# Shaping an antibody against the PDZ domain of syntaxin-binding protein 4

The target is the PDZ domain of human syntaxin-binding protein 4: AFQMITIAKETGLGLKVLGGINRNEGPLVYIQEIIPGGDCYKDGRLKPGDQLVSVNKESMIGVSFEEAKSIITGAKLRLESAWEIAF

The starting binder is an antibody Fv: VH: QVQLQESGPGLVKPSQTLSLTCSFSGFPLDPELVEIGWIRQPSGKGLEWLAHIEADGDKNYNPSLKSRLTISKDTSKNQVSLKITSVTAADTAVYFCAHLNELLGTFEYWGQGTLVTVSS VL: DIQMTQSTSSLSASVGDRVTITCRASQSIGSSLNWYQQKPGKAVKLLIYYAKNLQSGVPSRFSGSGSGTDYTLTISSLQQEDFATYFCQQDLGYLYTFGQGTKLEIK

Structure prediction before any mutation:
């Protein structure tokens, strides 16, 4: 089972991630580090090692690392006030 | 194929403003999602990160130089520009632009660099 | 800010040697460390990210290790084309600093 959380958008998502279907550390997309001072760090519910299932309703399942980067970076361009993350 | 090309003035006089442009193409990302940083290298010395601009236009500057730096992007031209005000001989360096992968904290693809000399 | 120190500025070795280049951070950086190769006249090349992950297209003779403050880049069997300067770079947070570089000279 996974959880869905909403995190206030302030300074930036603040995640470092590894994985994707095209990388040895995949096939899943995982949080490697949560950057102090970032939005996810301030929220506190995500942890290193958690799988990312979706960001802003874009699925992280079965994606390459480059697709994951596009999804996360594309979310920065939206005017929404929050990150919606399933993990 | 990914390409980054720096363009700069070659020679700048002290106290003037140095302007640089990075043109990029060929990324496997939508161009508006490409994030660019600037790094410089004085002759025979190491690398110094200057600034980067995020996809949404957020700007990040080296704190030691922040008061003199301005980074901007023109998404319609696939260009990122850097200005450095009030230059001195200490600003003489090769200037590189590079694609920042913020998820990894890496500068994945680099331009060849452009030399800027600050001299009277 | 976080200072990155490469204590060896120049290192000589022969083809076939195992070479180790070190990098020390002024504080713990949690494996947020990358390695780059710079050759004259060539674009700088990313070798290793997140301390030990090999970038696509980089030969398997390159490896990274370390954690906390102390990191190493190892070339298991040095090749002629490995003549270059090697830089470490930390990426903790949103600010980046580089080591001063280690020049590898091949005999």
């Amino acid at each position: 089972a996974f959880q869905m959380i909403t995190i206030a958008k302030e300074t930036g998502l603040g995640l470092k991630v590894l994985g994707g279907i095209n990388r040895n550390e995949g096939p899943l997309v995982y949080i490697q580090e949560i950057i102090p001072g970032g939005d996810c760090y301030k929220d506190g519910r995500l942890k290193p090692g958690d799988q990312l299932v979706s960001v802003n309703k874009e699925s992280m399942i079965g994606v390459s690392f480059e697709e994951a980067k596009s999804i996360i970076t594309g979310a920065k361009l939206r005017l929404e006030s929050a990150w919606e993350i399933a993990f | 194929q990914v390409q980054l090309q720096e363009s700069g003035p070659g020679l700048v006089k002290p106290s003037q403003t140095l302007s640089l442009t990075c043109s990029f193409s060929g990324f496997p990302l939508d161009p508006e999602l490409v994030e660019i940083g600037w790094i410089r290298q004085p002759s025979g010395k190491g690398l110094e990160w200057l600034a980067h601009i995020e996809a949404d236009g957020d700007k990040n500057y080296n704190p030691s130089l922040k008061s003199r730096l301005t980074i901007s992007k023109d998404t319609s031209k696939n260009q990122v520009s850097l200005k450095i005000t009030s230059v001195t001989a200490a600003d003489t360096a090769v200037y590189f632009c590079a694609h920042l992968n913020e998820l990894l904290g890496t500068f994945e693809y680099w331009g060849q660099g452009t030399l800027v000399t600050v001299s009277s | 800010d976080i200072q990155m120190t490469q204590s060896t500025s120049s290192l000589s070795a022969s083809v076939g040697d195992r070479v180790t280049i070190t990098c020390r951070a002024s504080q713990s950086i949690g494996s947020s460390l990358n390695w780059y190769q710079q050759k004259p006249g060539k674009a700088v090349k990313l070798l290793i990210y997140y301390a030990k992950n090999l970038q696509s297209g980089v030969p398997s003779r390159f490896s990274g290790s370390g954690s906390g403050t102390d990191y190493t880049l190892t070339i298991s069997s040095l090749q002629q084309e490995d003549f270059a300067t090697y830089f470490c770079q930390q990426d903790l947070g949103y600010l980046y600093t580089f080591g001063q570089g280690t020049k590898l000279e091949i005999k």

The site spans a helical face bearing Phe65, Lys69, Ile72 and Lys76, strands bearing Lys16, Val17, Leu18, Gln32 and Glu33, and nearby loops. Binder residues are marked HC (heavy chain) or LC (light chain), and unmarked residues are the target's. Numbering is sequential along each chain. Every structure and binding effect here is predicted by computation, not measured in a laboratory.

## Round 1

HC Glu35 forms a salt bridge with Lys76, while LC Ser32 grazes Glu33 and LC Gly93 grazes Ile35. Do HC Glu35→Asn, LC Ser32→Asn and LC Gly93→Phe make a stronger binder?

No, it is predicted to be weaker. LC Asn32 hydrogen-bonds to Lys16, Gln32 and Glu33, and LC Phe93 meets Pro36. However, Lys76 loses its bridges to HC positions 35 and 102, while gaining one to HC Asp56. Removing the acid may outweigh the additions.

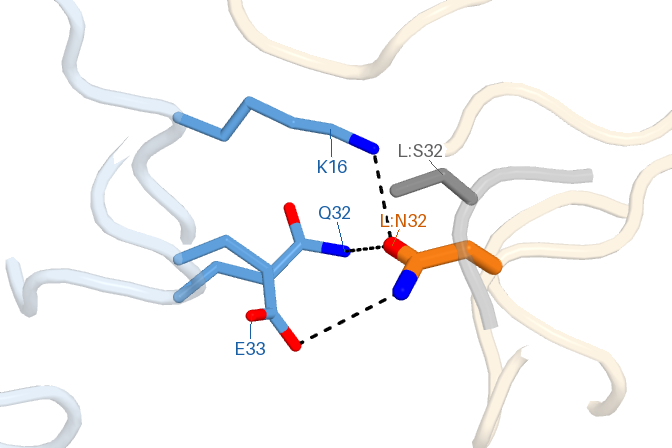
LC Ser32→Asn, with the old side chain gray, the new one orange, and target Lys16, Gln32 and Glu33 blue. Dashes in these pictures mark polar contacts in a single prediction; the discussion ignores those that don't recur across predictions.

## Round 2

HC Glu54 and HC Glu102 both pair with Lys76, and HC Leu104 rests on Phe65. Do HC Glu54→Leu, HC Glu102→Asp and HC Leu104→Ile render the starting binder less effective?

No; it is modelled as about equally effective, so the start remains the current lead. HC Asp102 bridges Lys69 and Lys76, and HC Ile104 adds Leu18, but HC Leu54 hardly reaches Lys76. Gains and losses plausibly cancel.

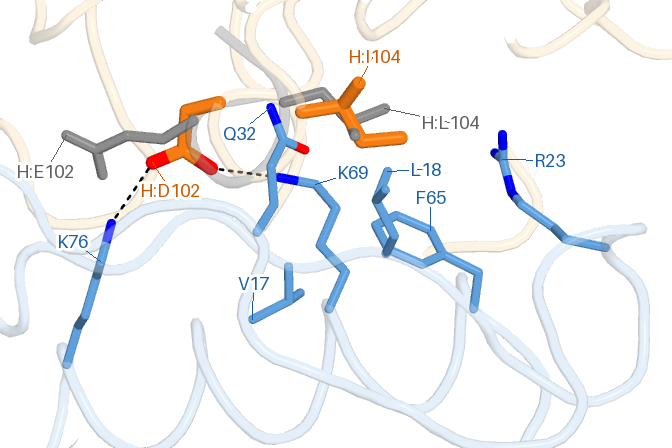
HC Leu104→Ile and HC Glu102→Asp near Leu18, Phe65, Lys69 and Lys76.

## Round 3

HC Asn101, in CDR-H3, lies against Lys69. Does HC Asn101→Asp leave binding better or worse?

Better, by prediction, and this becomes the current lead. The aspartate touches Phe65 as well as Lys69. Negative charge probably suits the nearby lysine, although no salt bridge appears.

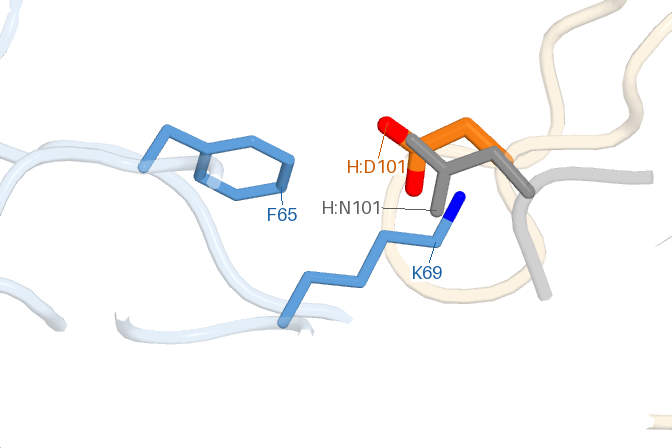
HC Asn101→Asp beside Phe65 and Lys69.

## Round 4

In the current lead, HC Leu29 of CDR-H1 leans on Lys69 and Ser70. Is binding diminished by HC Leu29→Thr?

Yes, predicted binding slips slightly, and the mutation is dropped. Threonine makes no lasting contact, and HC Glu32 leaves Leu77. A smaller side chain may support this loop less well.

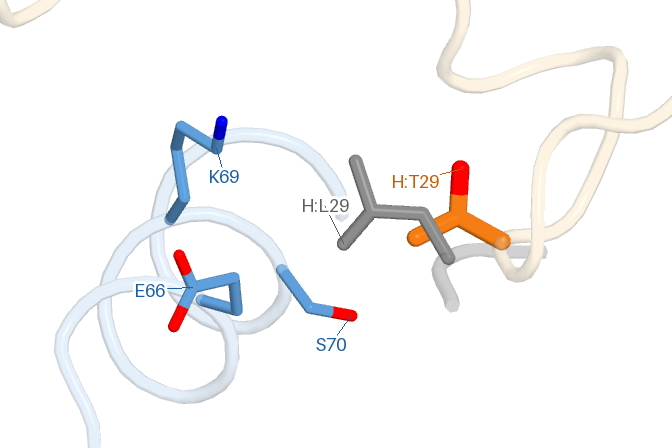
HC Leu29→Thr near Glu66, Lys69 and Ser70.

## Round 5

HC Leu29 contacts Lys69 and Ser70, HC Asp101 contacts Phe65 and Lys69, and LC Leu92 skims Lys16 and Glu33. With HC Leu29→Phe, HC Asp101→Asn and LC Leu92→Arg, would the complex be more or less stable?

More stable, as computed, and all three carry forward. LC Arg92 forms a salt bridge with Glu33, whereas HC Phe29 only brushes Ser70 and HC Asn101 gives up Phe65. The new charge pair is a plausible contributor, but these mutations cannot be credited separately.

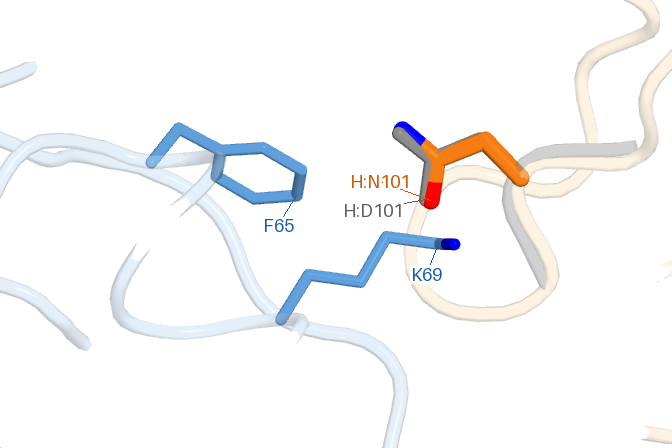
HC Asp101→Asn beside Phe65 and Lys69.

## Round 6

HC Leu103, in CDR-H3, nestles among Val17, Phe65, Lys69 and Ile72, its backbone hydrogen-bonded to that of Val17. Does HC Leu103→Met bind more tightly than the current lead?

No; predicted binding is far weaker. Methionine keeps those contacts and adds Ala68, while LC Tyr49 loses Leu18 and its hydrogen bond to Glu25. Perhaps the longer, unbranched chain fits the pocket differently and shifts the binder.

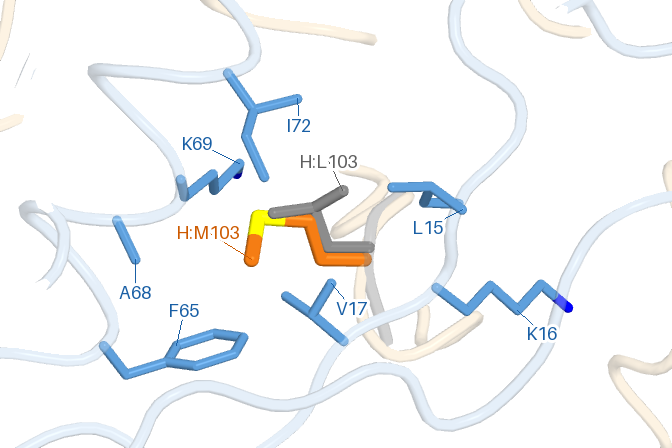
HC Leu103→Met among Val17, Phe65, Ala68, Lys69 and Ile72.

## Round 7

HC Glu54 pairs with Lys76, framework LC Tyr49 covers Leu18 and hydrogen-bonds to Arg23 and Glu25, and LC Gly93 skims Lys16 and Ile35. Do HC Glu54→Gln, LC Tyr49→Glu and LC Gly93→Tyr give a stronger binder?

No, a weaker one is predicted. HC Gln54 hydrogen-bonds to Lys76, LC Glu49 bridges Arg23, and LC Tyr93 reaches Glu33 and Pro36. Meanwhile HC Leu103 loses Ile72 and its backbone bond, suggesting that the combination unseats it.

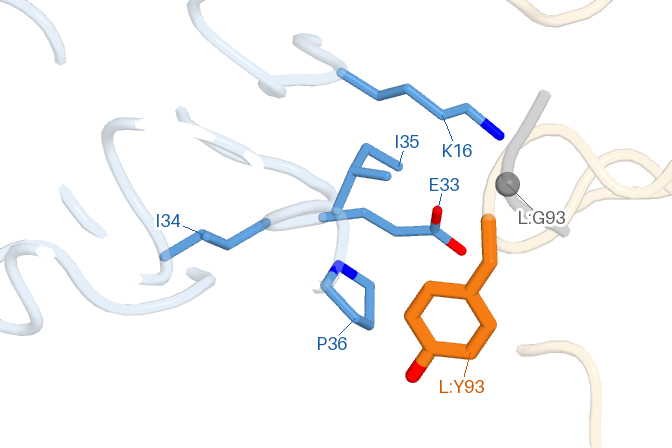
LC Gly93→Tyr near Glu33, Ile35 and Pro36.

## Round 8

HC Asp56 touches Lys76, HC Asp58 has no steady partner, and HC Leu104 touches Phe65. Do HC Asp56→Met, HC Asp58→Leu and HC Leu104→Tyr make the binder less effective?

Yes, far less effective in the model, and it docks differently. HC Met56 meets Lys9, Gly12 and Trp83, HC Leu58 meets Thr11 and Gly38, and HC Tyr104 grazes Lys69. Lost charge and added bulk may both disfavor the earlier arrangement.

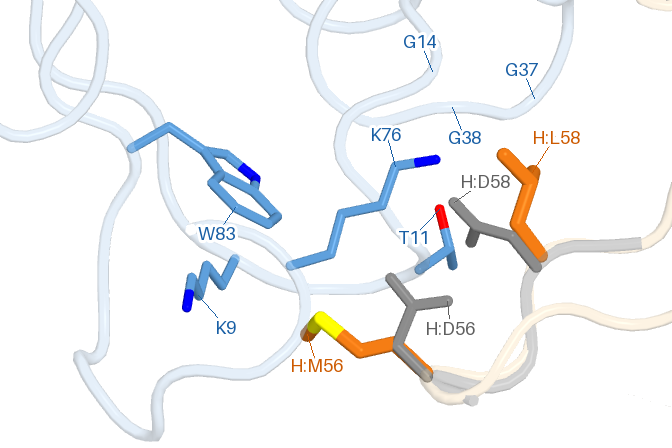
HC Asp56→Met and HC Asp58→Leu near Lys9, Thr11, Gly38 and Trp83, with the old binder laid onto the new pose.

## Round 9

HC Phe29 brushes Ser70, HC Glu102 pairs with Lys76, and LC Arg92 pairs with Glu33. Do HC Phe29→Tyr, HC Glu102→Asp and LC Arg92→Leu leave binding better or worse?

Neither; computed binding is about equal, and the current lead stays. HC Tyr29 remains peripheral. HC Asp102 engages both Lys69 and Lys76, possibly offsetting the lost bridge to Glu33.

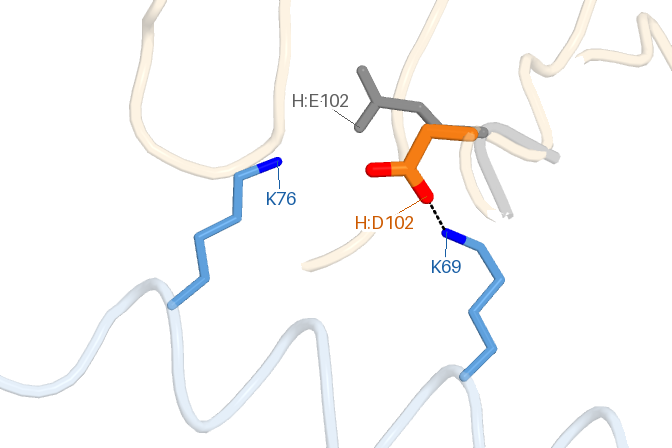
HC Glu102→Asp beside Lys69 and Lys76.

## Round 10

HC Glu102 bridges Lys76, LC Ser32 hydrogen-bonds to Glu33, and LC Lys52 has no lasting target contact. If HC Glu102→Asp, LC Ser32→Glu and LC Lys52→Ser go in, is the complex more or less stable?

Slightly more stable, by prediction, and all three are kept. HC Asp102 and HC Glu35 now pair with Lys69. LC Glu32 bridges Lys16 but sits near the like-charged Glu33, which may limit the gain. LC Ser52 stays uninvolved.

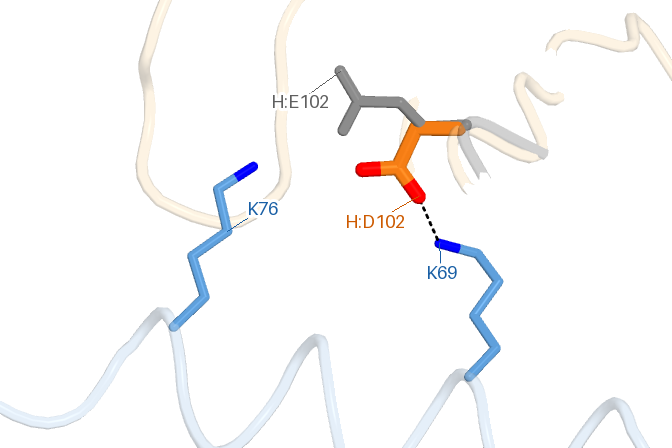
HC Glu102→Asp with Lys69 and Lys76.

## Round 11

HC Leu103 fills the pocket by Val17, LC Tyr49 contacts Leu18, Arg23 and Glu25, and LC Tyr50 contacts Leu18 and Gln32. Do HC Leu103→Arg, LC Tyr49→Lys and LC Tyr50→Gln tighten binding?

No, predicted binding is essentially unchanged, and the current lead stands. The binder adopts another orientation, with HC Arg103 hydrogen-bonding to Ser70 and neither new LC residue engaged. These contacts do not explain the tie, nor show that arginine fits the pocket.

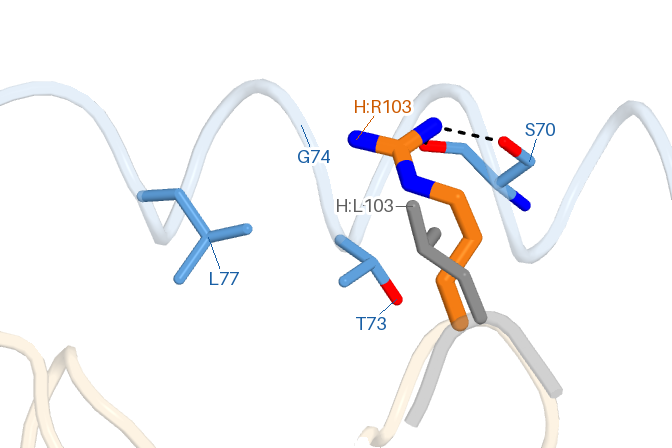
HC Leu103→Arg near Ser70, Thr73, Gly74 and Leu77, with the old binder laid onto the new pose.

## Round 12

LC Tyr50, in CDR-L2, lies over Leu18 and Gln32 and hydrogen-bonds to the latter. Is binding diminished by LC Tyr50→His?

No; it is predicted to be enhanced, giving a new current lead. Histidine preserves those contacts, and LC Glu32 gains a hydrogen bond to the target's Gln32. The smaller ring may make room for that bond.

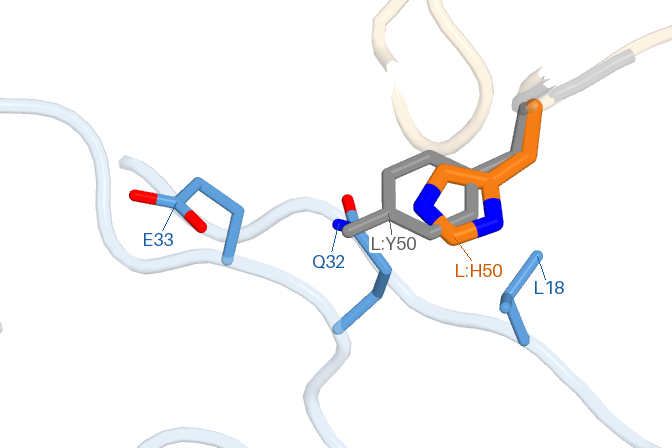
LC Tyr50→His beside Leu18, Gln32 and Glu33.

## Round 13

HC Glu35, in CDR-H1, bridges both Lys69 and Lys76. Is the HC Glu35→Tyr variant a stronger binder?

No, it is expected to be far weaker. No reliable arrangement emerges, so its contacts are unknown. A bulky, neutral ring presumably cannot replace an acid shared by two lysines.

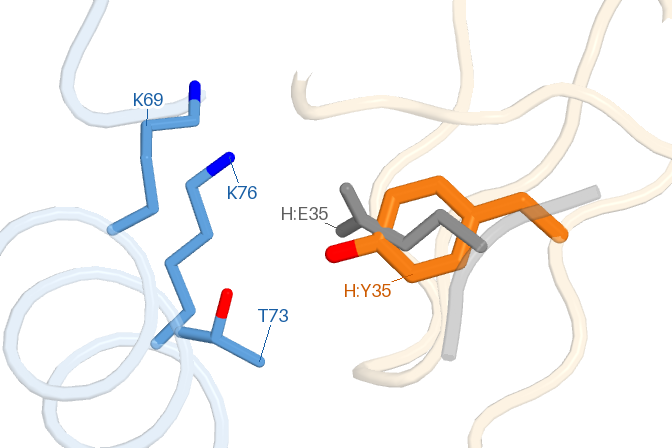
HC Glu35→Tyr with Lys69, Thr73 and Lys76.

## Round 14

LC His50 touches Leu18 and hydrogen-bonds to Gln32. Does LC His50→Glu render the binder less effective?

Yes, far less so, as computed. Glutamate keeps only Leu18, LC Glu32 also loses Gln32, and LC Tyr94 leaves Ile35. Another acid near LC Glu32 and the target's Glu33 may bring repulsion.

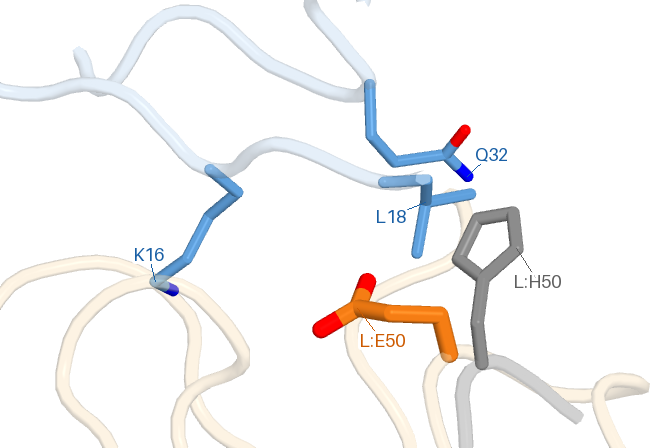
LC His50→Glu near Lys16, Leu18 and Gln32.

## Round 15

HC Leu103 still sits among Val17, Phe65, Lys69 and Ile72. Does HC Leu103→Phe leave binding better or worse?

Far worse, by prediction, and the binder cannot be placed with confidence. Together with the methionine result, this suggests that the pocket selects for shape as well as hydrophobicity.

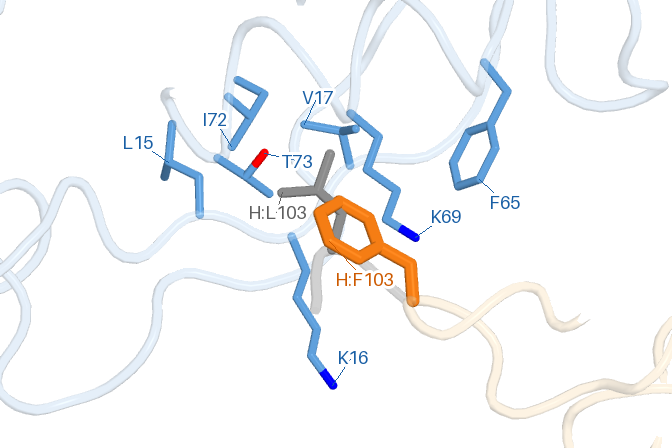
HC Leu103→Phe with Val17, Phe65, Lys69 and Ile72.

## What does this target want?

The best design comes from round 12 and is predicted to bind far better than the start. It carries HC Leu29→Phe, HC Glu102→Asp, LC Ser32→Glu, LC Tyr50→His, LC Lys52→Ser and LC Leu92→Arg.

Its sequence is: VH: QVQLQESGPGLVKPSQTLSLTCSFSGFPFDPELVEIGWIRQPSGKGLEWLAHIEADGDKNYNPSLKSRLTISKDTSKNQVSLKITSVTAADTAVYFCAHLNDLLGTFEYWGQGTLVTVSS VL: DIQMTQSTSSLSASVGDRVTITCRASQSIGSELNWYQQKPGKAVKLLIYHASNLQSGVPSRFSGSGSGTDYTLTISSLQQEDFATYFCQQDRGYLYTFGQGTKLEIK

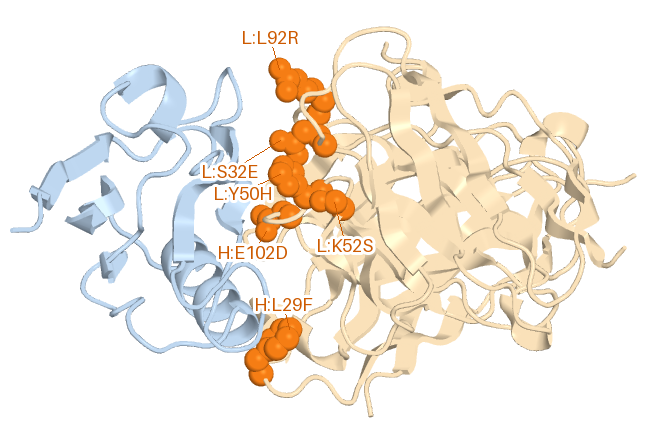
The final complex, with the target pale blue, the binder pale orange and the changed side chains as orange spheres.

The predictions favor a hydrophobic center flanked by matched charges. HC Leu103 occupies the pocket and bonds to the Val17 backbone, HC Leu104 covers Phe65, and HC Leu33 lies along Ser70, Thr73 and Leu77. Acids at HC 35, 54 and 102 answer the Lys69 and Lys76 patch.

On the strand side, LC Glu32 and LC Asp91 pair with Lys16, LC His50 suits Leu18 and Gln32, and LC Tyr49 reaches Arg23 and Glu25. Arginine at LC 92 is favored only as part of a combination.

The predictions argue against methionine or phenylalanine at HC 103, removing the acid at HC 35, and glutamate at LC 50. They also warn that new contacts need not help when existing ones are disturbed.